# An antibody Fv against nucleoid-associated protein Athe_1143

The binder covers two helical stretches of Athe_1143 from *Caldicellulosiruptor bescii*, along with loops at both ends of the chain. This surface mixes exposed hydrophobic side chains with glutamines and charged residues.

Target: MAKNKFPGLGGGFNINQLQKQARKMQEEIEKLQEELNQREIEVSSGGGAVKVVINGKKEIKSIQILPEVVDPEDVETLQDLIVACVNEAIRKVDKMVEEEMQKVTGFGIPGLF

Starting design: VH: QVQLQESGPGLVKPSETLSLTCTVSGFFGRFYLYHWVRQAPGKGLEWLGVIYYDGNTFYNTPFTSRLTISVDTSKNQFSLKLSSVTAADTAVYYCARQLFYNGLHWGQGTLVTVSS VL: EIVLTQSPDFQSVTPKEKVTITCRASQSIDQFLHWYQQKPDQSPKLLIKHASKLESGIPSRFSGSGSGTDFTLTINSLEAEDAATYYCQQGLFLPATFGQGTKLEIK

All structures and outcomes here come from computation, not from an assay. Numbering runs sequentially along each chain. Binder residues are marked heavy or light, and unmarked residues belong to the target. Each mutant is built on and compared with the incumbent, the best design so far, and its mutations carry forward only where stated.

## 1. Light Q31N

Light Q31, in CDR-L1, grazes target R23. From what the model says, light Q31N likely has no effect on binding. The shorter amide rests more fully against R23, but keeps much the same chemistry.

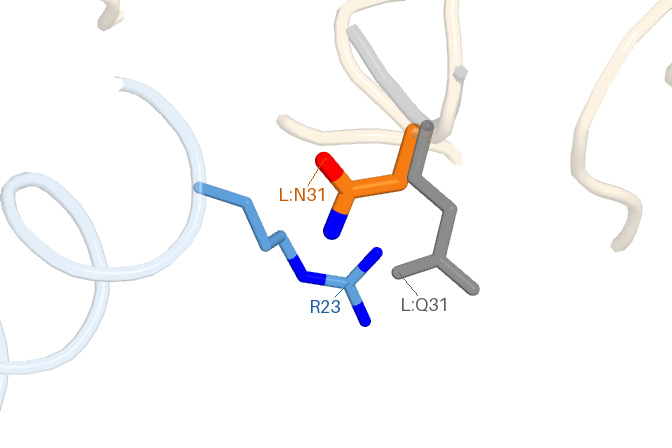
Light Q31N beside target R23, with the old side chain gray, the new one orange and the target blue. Here and below, any dashes link polar atoms that lie close in one sampled model; the text goes by what most predictions agree on, which may be fewer bonds.

## 2. Light L92N

Light L92, in CDR-L3, lies against target Q19 and F113 and shares a backbone hydrogen bond with F113. If we introduce light L92N, we can expect looser binding. The mutant cannot be placed reliably, but a polar amide is probably a poor substitute for leucine's hydrophobic surface.

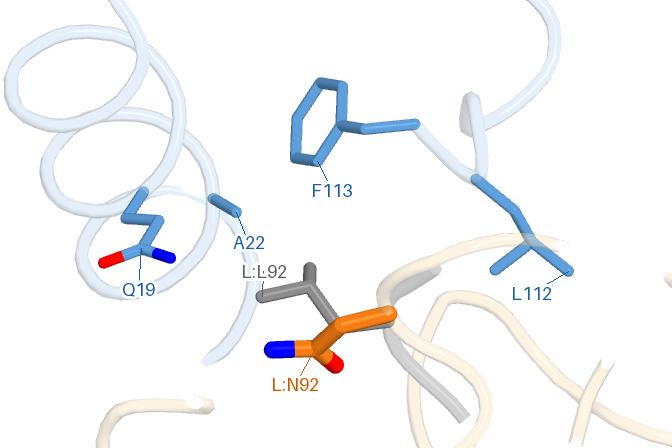
Light L92N overlaid on the incumbent's pose, with target Q19, A22, L112 and F113.

## 3. Light F93V

Light F93, also in CDR-L3, touches target I15 and F113. When you put light F93V into the binder, predicted affinity rises, and this mutant becomes the incumbent. Valine meets L9 and L18, while heavy L33 and heavy Y52 gain contacts with the target's C-terminal tail. The smaller side chain may let these hydrophobic groups settle together, outweighing hydrogen bonds lost elsewhere.

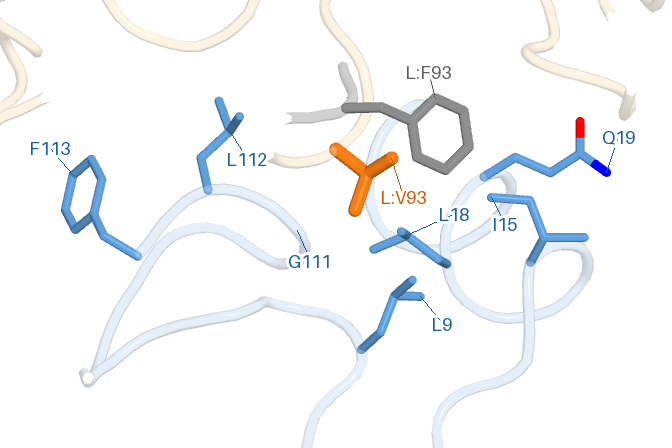
Light F93V among target L9, I15, L18 and F113.

## 4. Heavy Y101F/light L92N/light L94I

Heavy Y101, in CDR-H3, contacts target A22, Q26, I109 and L112 and hydrogen-bonds to the P110 backbone. Light L92 now touches I15, L18 and Q19, while light L94 touches L112 and pairs backbones with G111. The combination is a large predicted loss for binding. No dependable structure results. Light L92N is already unfavorable alone, and losing the tyrosine hydroxyl may add to the cost.

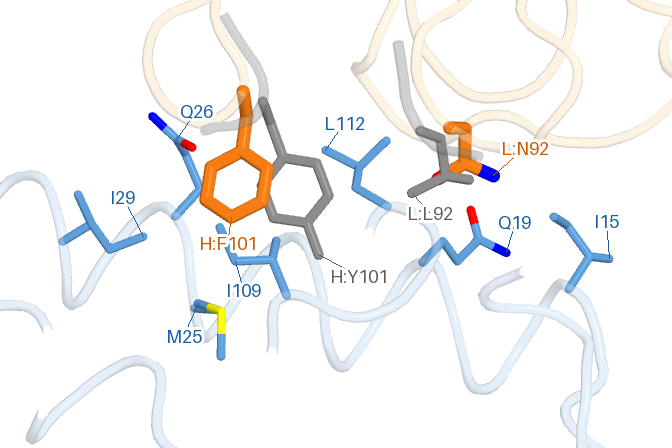
Heavy Y101F/light L92N overlaid on the incumbent's pose, with target I15, Q19, Q26, I109 and L112.

## 5. Heavy Y59K

Heavy Y59, in CDR-H2, leans on target K3 and makes a backbone hydrogen bond to N4. By the model's account, heavy Y59K likely leaves binding unchanged. Lysine finds no lasting partner, which suggests that those contacts contribute little.

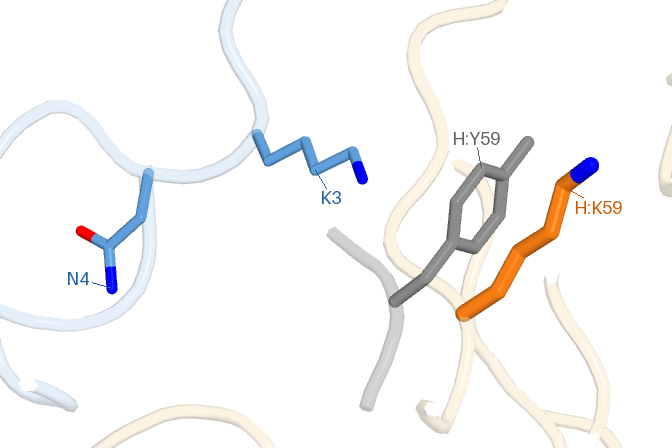
Heavy Y59K near target K3 and N4.

## 6. Light D30E

Light D30, in CDR-L1, forms a salt bridge with target R23 and meets Q19 through packing and a backbone hydrogen bond. If we introduce light D30E, the prediction is much looser binding. The new geometry is uncertain, but the charge is conserved, so the extra length is the likely problem.

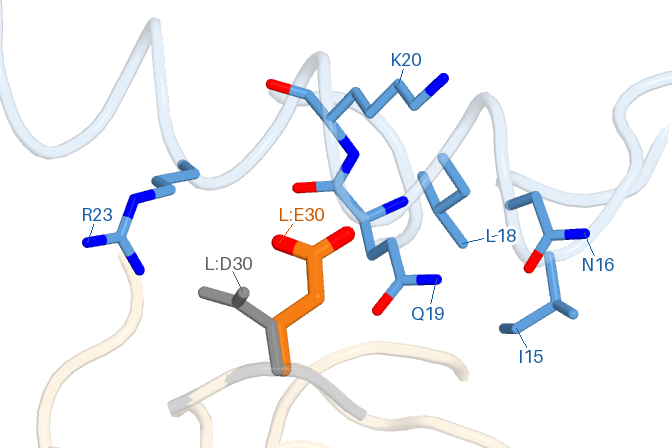
Light D30E overlaid on the incumbent's pose, with target Q19, K20 and R23.

## 7. Heavy F58Y

Heavy F58, in CDR-H2, sits against target N4 and P7. When you put in heavy F58Y, modelled affinity holds. Tyrosine touches N4 and F6, and nearby contacts are both gained and lost. The ring appears to serve equally well with or without a hydroxyl.

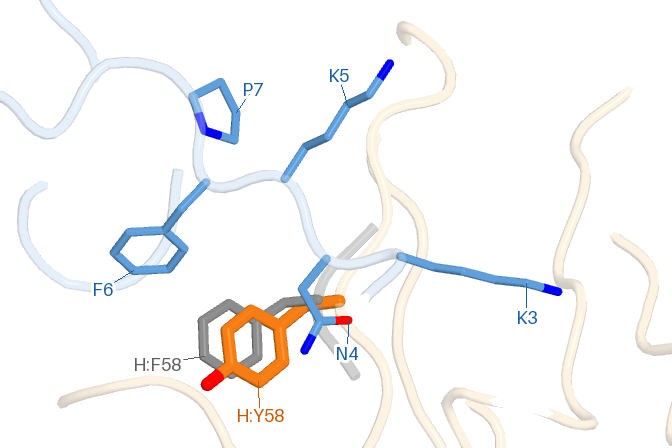
Heavy F58Y alongside target N4, F6 and P7.

## 8. Heavy F100M/heavy Y101R/light I29Y

In CDR-H3, heavy F100 nestles among target I29, M101, T105 and I109, and heavy Y101 spans the first helix and the tail. Light I29, in CDR-L1, only brushes Q19. Together these mutations are a large computed loss for binding. The new contacts are unresolved. Removing two aromatic rings and bringing a charge into a hydrophobic patch is a plausible cause, though no mutation is isolated.

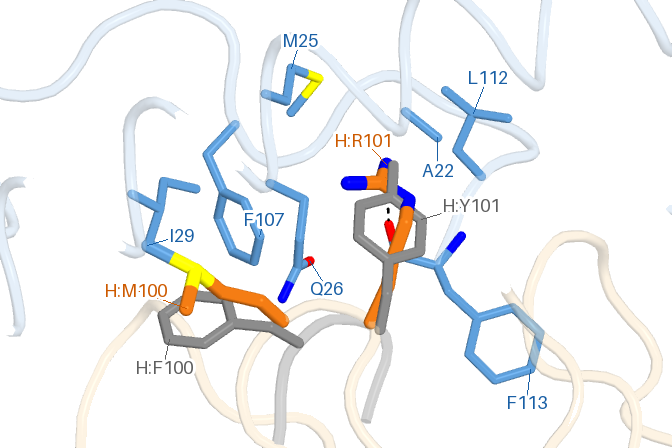
Heavy F100M/heavy Y101R with target A22, M25, Q26, I29 and L112.

## 9. Heavy N56L

Heavy N56, in CDR-H2, touches target F6. From what the model says, heavy N56L likely diminishes binding greatly. Leucine might seem a natural partner for phenylalanine, and there is no trustworthy pose to explain the result. The binder's loop may depend on asparagine's shape or polarity.

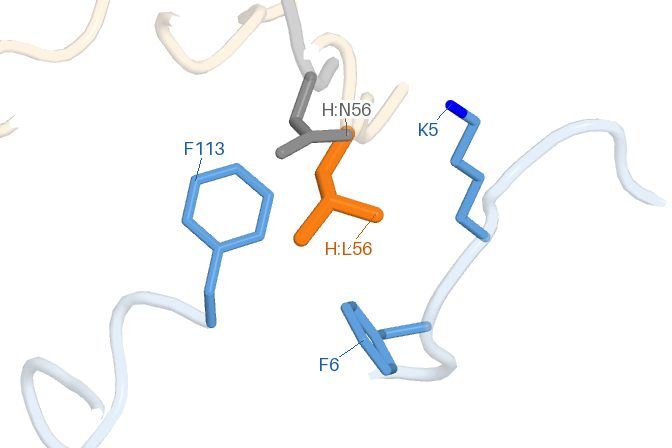
Heavy N56L near target K5, F6 and F113.

## 10. Light L92V

Light L92 covers target I15, L18 and Q19 on the first helix. With light L92V introduced, we expect far looser binding. The model settles on no clear arrangement. Valine is hydrophobic but shorter, so this result and the asparagine mutant together suggest a need for both leucine's reach and its nonpolar character.

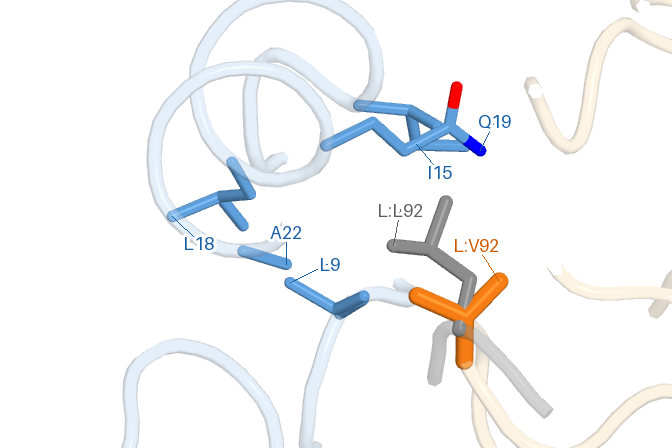
Light L92V facing target I15, L18 and Q19.

## 11. Heavy F31L

Heavy F31, in CDR-H1, lies along target E98, M101, Q102 and T105. When you put heavy F31L into the binder, computed affinity rises, making this the incumbent. Leucine keeps all these partners except T105. Heavy F27 and heavy R30 gain contacts with E98, and heavy N56 gains a hydrogen bond to K5, although CDR-H3 loses contacts with Q26. Less bulk may let CDR-H1 sit closer to the helix.

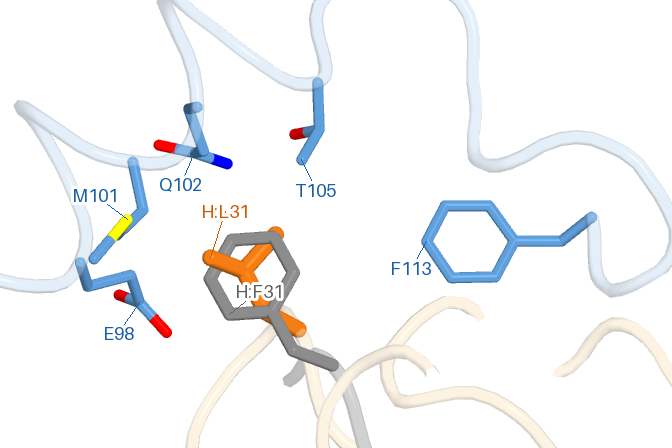
Heavy F31L against target E98, M101, Q102 and T105.

## 12. Heavy Y52S

Heavy Y52, in CDR-H2, rests on target F113. Heavy Y52S is predicted to be binding-neutral. Serine only skims F6, but heavy L33, heavy V50 and heavy N56 all pick up contact with that ring, perhaps compensating for the missing tyrosine.

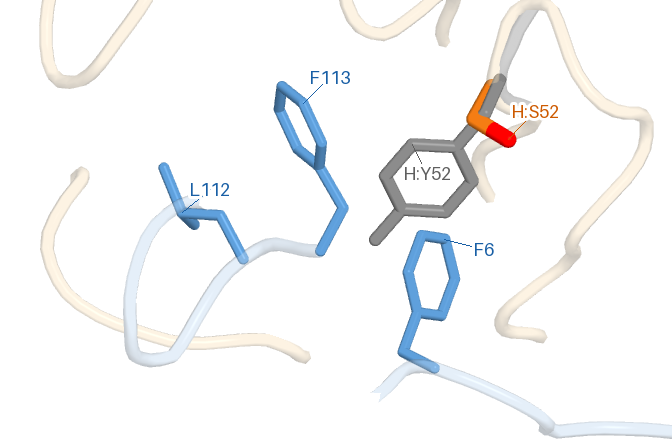
Heavy Y52S with target F6, L112 and F113.

## 13. Heavy N56S

Heavy N56 now lies against target K5 and hydrogen-bonds to it. According to the model, heavy N56S likely diminishes binding. Serine shifts to F6 and P7. The lost bond is an incomplete explanation, since mutant 12 loses it without penalty. With leucine also disfavored, asparagine's particular size and polarity may be what suits this loop.

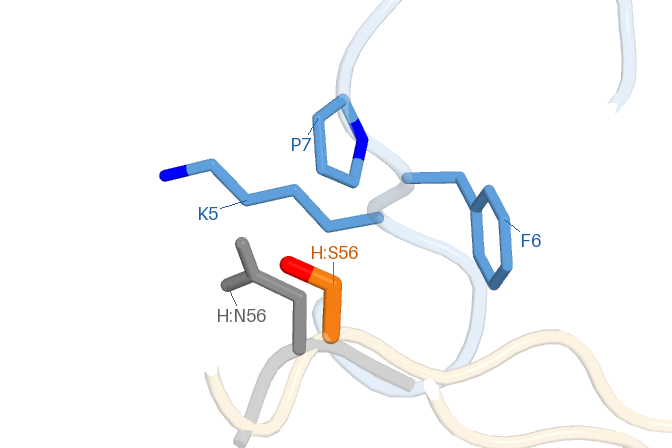
Heavy N56S beside target K5, F6 and P7.

## 14. Heavy F58Y/heavy L99Y/light Q31I

Heavy F58 touches target N4 and F6, heavy L99 in CDR-H3 has no consistent partner, and light Q31 just reaches Q26. If we introduce all three mutations, we see tighter predicted binding, and the set carries forward.

Heavy Y58 keeps the same neighbors, heavy Y99 hydrogen-bonds to Q33, and light I31 lies against R23. The salt bridge from heavy R30 to E98 is lost. Heavy F58Y alone is neutral in an earlier background, so the other two mutations are likelier contributors, but neither is tested separately.

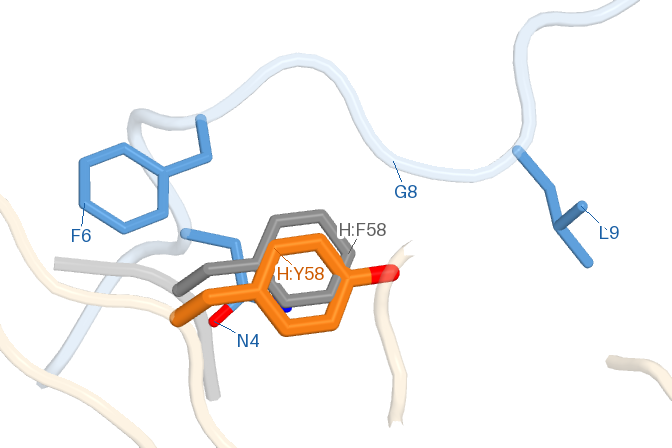
Heavy F58Y with target N4, F6, G8 and L9.

## 15. Heavy G29S/heavy L31F/light I31N

In CDR-H1, heavy G29 grazes target E98 and heavy L31 contacts V97, E98 and M101. Light I31 rests on R23. This combination is a modelled loss for binding. Serine still only grazes E98, phenylalanine trades V97 for Q102 and I109, and asparagine largely lets go of R23. Heavy R30 regains its salt bridge, while heavy Y99 loses its bond to Q33. Undoing the favorable heavy F31L probably contributes, though the other mutations may as well.

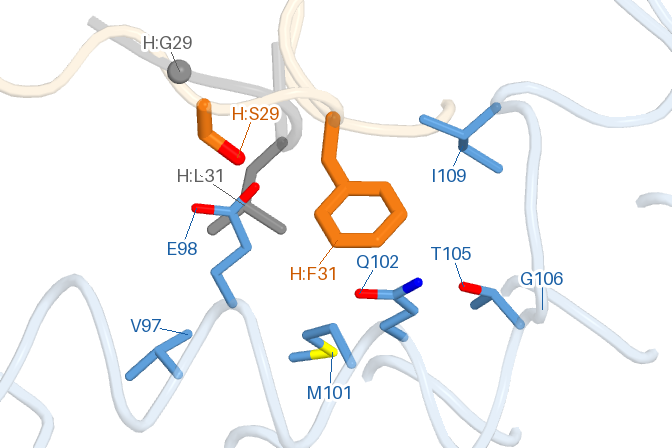
Heavy G29S/heavy L31F along target V97, E98, M101, Q102 and I109.

## 16. Light D30L

Light D30 still engages target Q19 and pairs with R23. When you put in light D30L, predicted affinity falls sharply. No reliable pose emerges, but leucine cannot form a salt bridge. Given the glutamate result, both charge and length seem to matter.

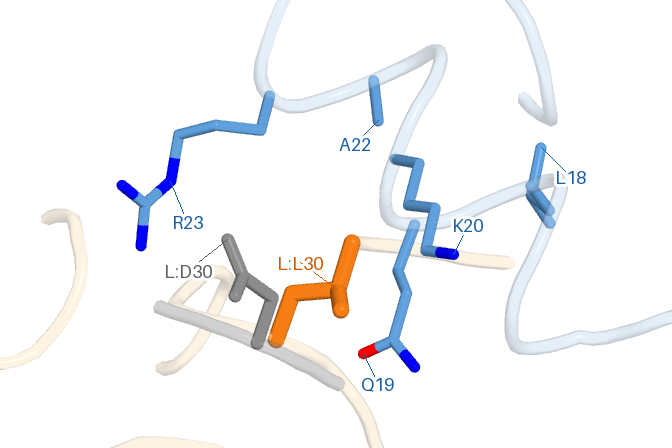
Light D30L overlaid on the incumbent's pose, with target Q19, A22 and R23.

## 17. Heavy Y58R/heavy Y101W/light D30Y

Heavy Y58 contacts target N4 and F6, and light D30 holds Q19 and R23. Heavy Y101 fits among A22, M25, Q26, I109 and L112 while bonding to the P110 backbone. From what the model says, these mutations likely diminish binding severely. Their contacts cannot be assigned. Losing the aspartate could be enough, so the effects of arginine and tryptophan remain unknown.

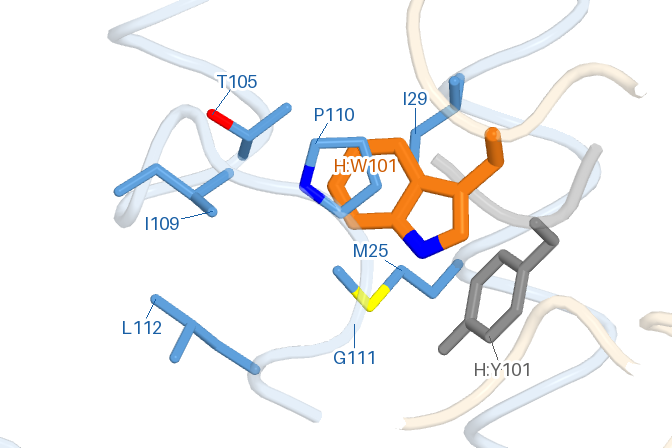
Heavy Y101W among target M25, I109, P110 and L112.

## The resulting design

Mutant 14 is the best overall, carrying heavy F31L/F58Y/L99Y and light Q31I/F93V. Its predicted binding is far better than that of the starting design, and its interface is modelled with moderate confidence.

Final design: VH: QVQLQESGPGLVKPSETLSLTCTVSGFFGRLYLYHWVRQAPGKGLEWLGVIYYDGNTYYNTPFTSRLTISVDTSKNQFSLKLSSVTAADTAVYYCARQYFYNGLHWGQGTLVTVSS VL: EIVLTQSPDFQSVTPKEKVTITCRASQSIDIFLHWYQQKPDQSPKLLIKHASKLESGIPSRFSGSGSGTDFTLTINSLEAEDAATYYCQQGLVLPATFGQGTKLEIK

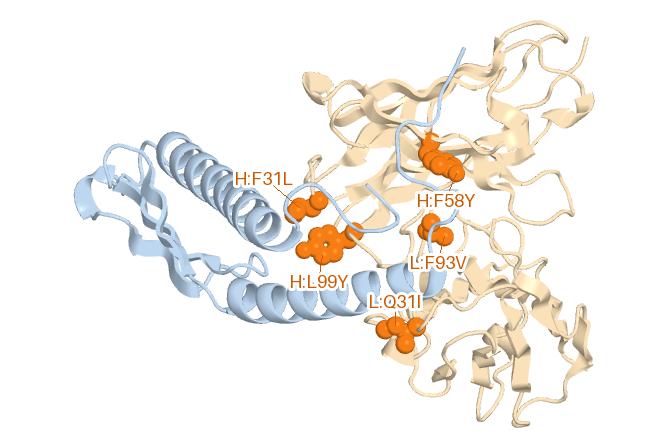
The final complex, with the target pale blue, the binder pale orange and side chains that differ from the start as orange spheres.

## What this target wants from a binder

Along the target's first helix, the predictions favor a short acid, light D30, against R23 and Q19, and a full-length leucine, light L92, against I15 and L18. Beside K5 and F6 they favor the amide of heavy N56. Single mutations support all three preferences, and even conservative swaps are best avoided there.

Heavy F100 and heavy Y101 link the target's helices to its tail. Keeping these aromatics looks prudent, although they are changed only in combinations.

At light 93 and heavy 31, the predictions prefer smaller aliphatic side chains, valine and leucine respectively, to phenylalanine. They also favor heavy Y99 near Q33 and light I31 against R23, as a set with heavy Y58. Heavy 52, 58 and 59 each tolerate the single substitution tried, so they appear to leave the most room for variation.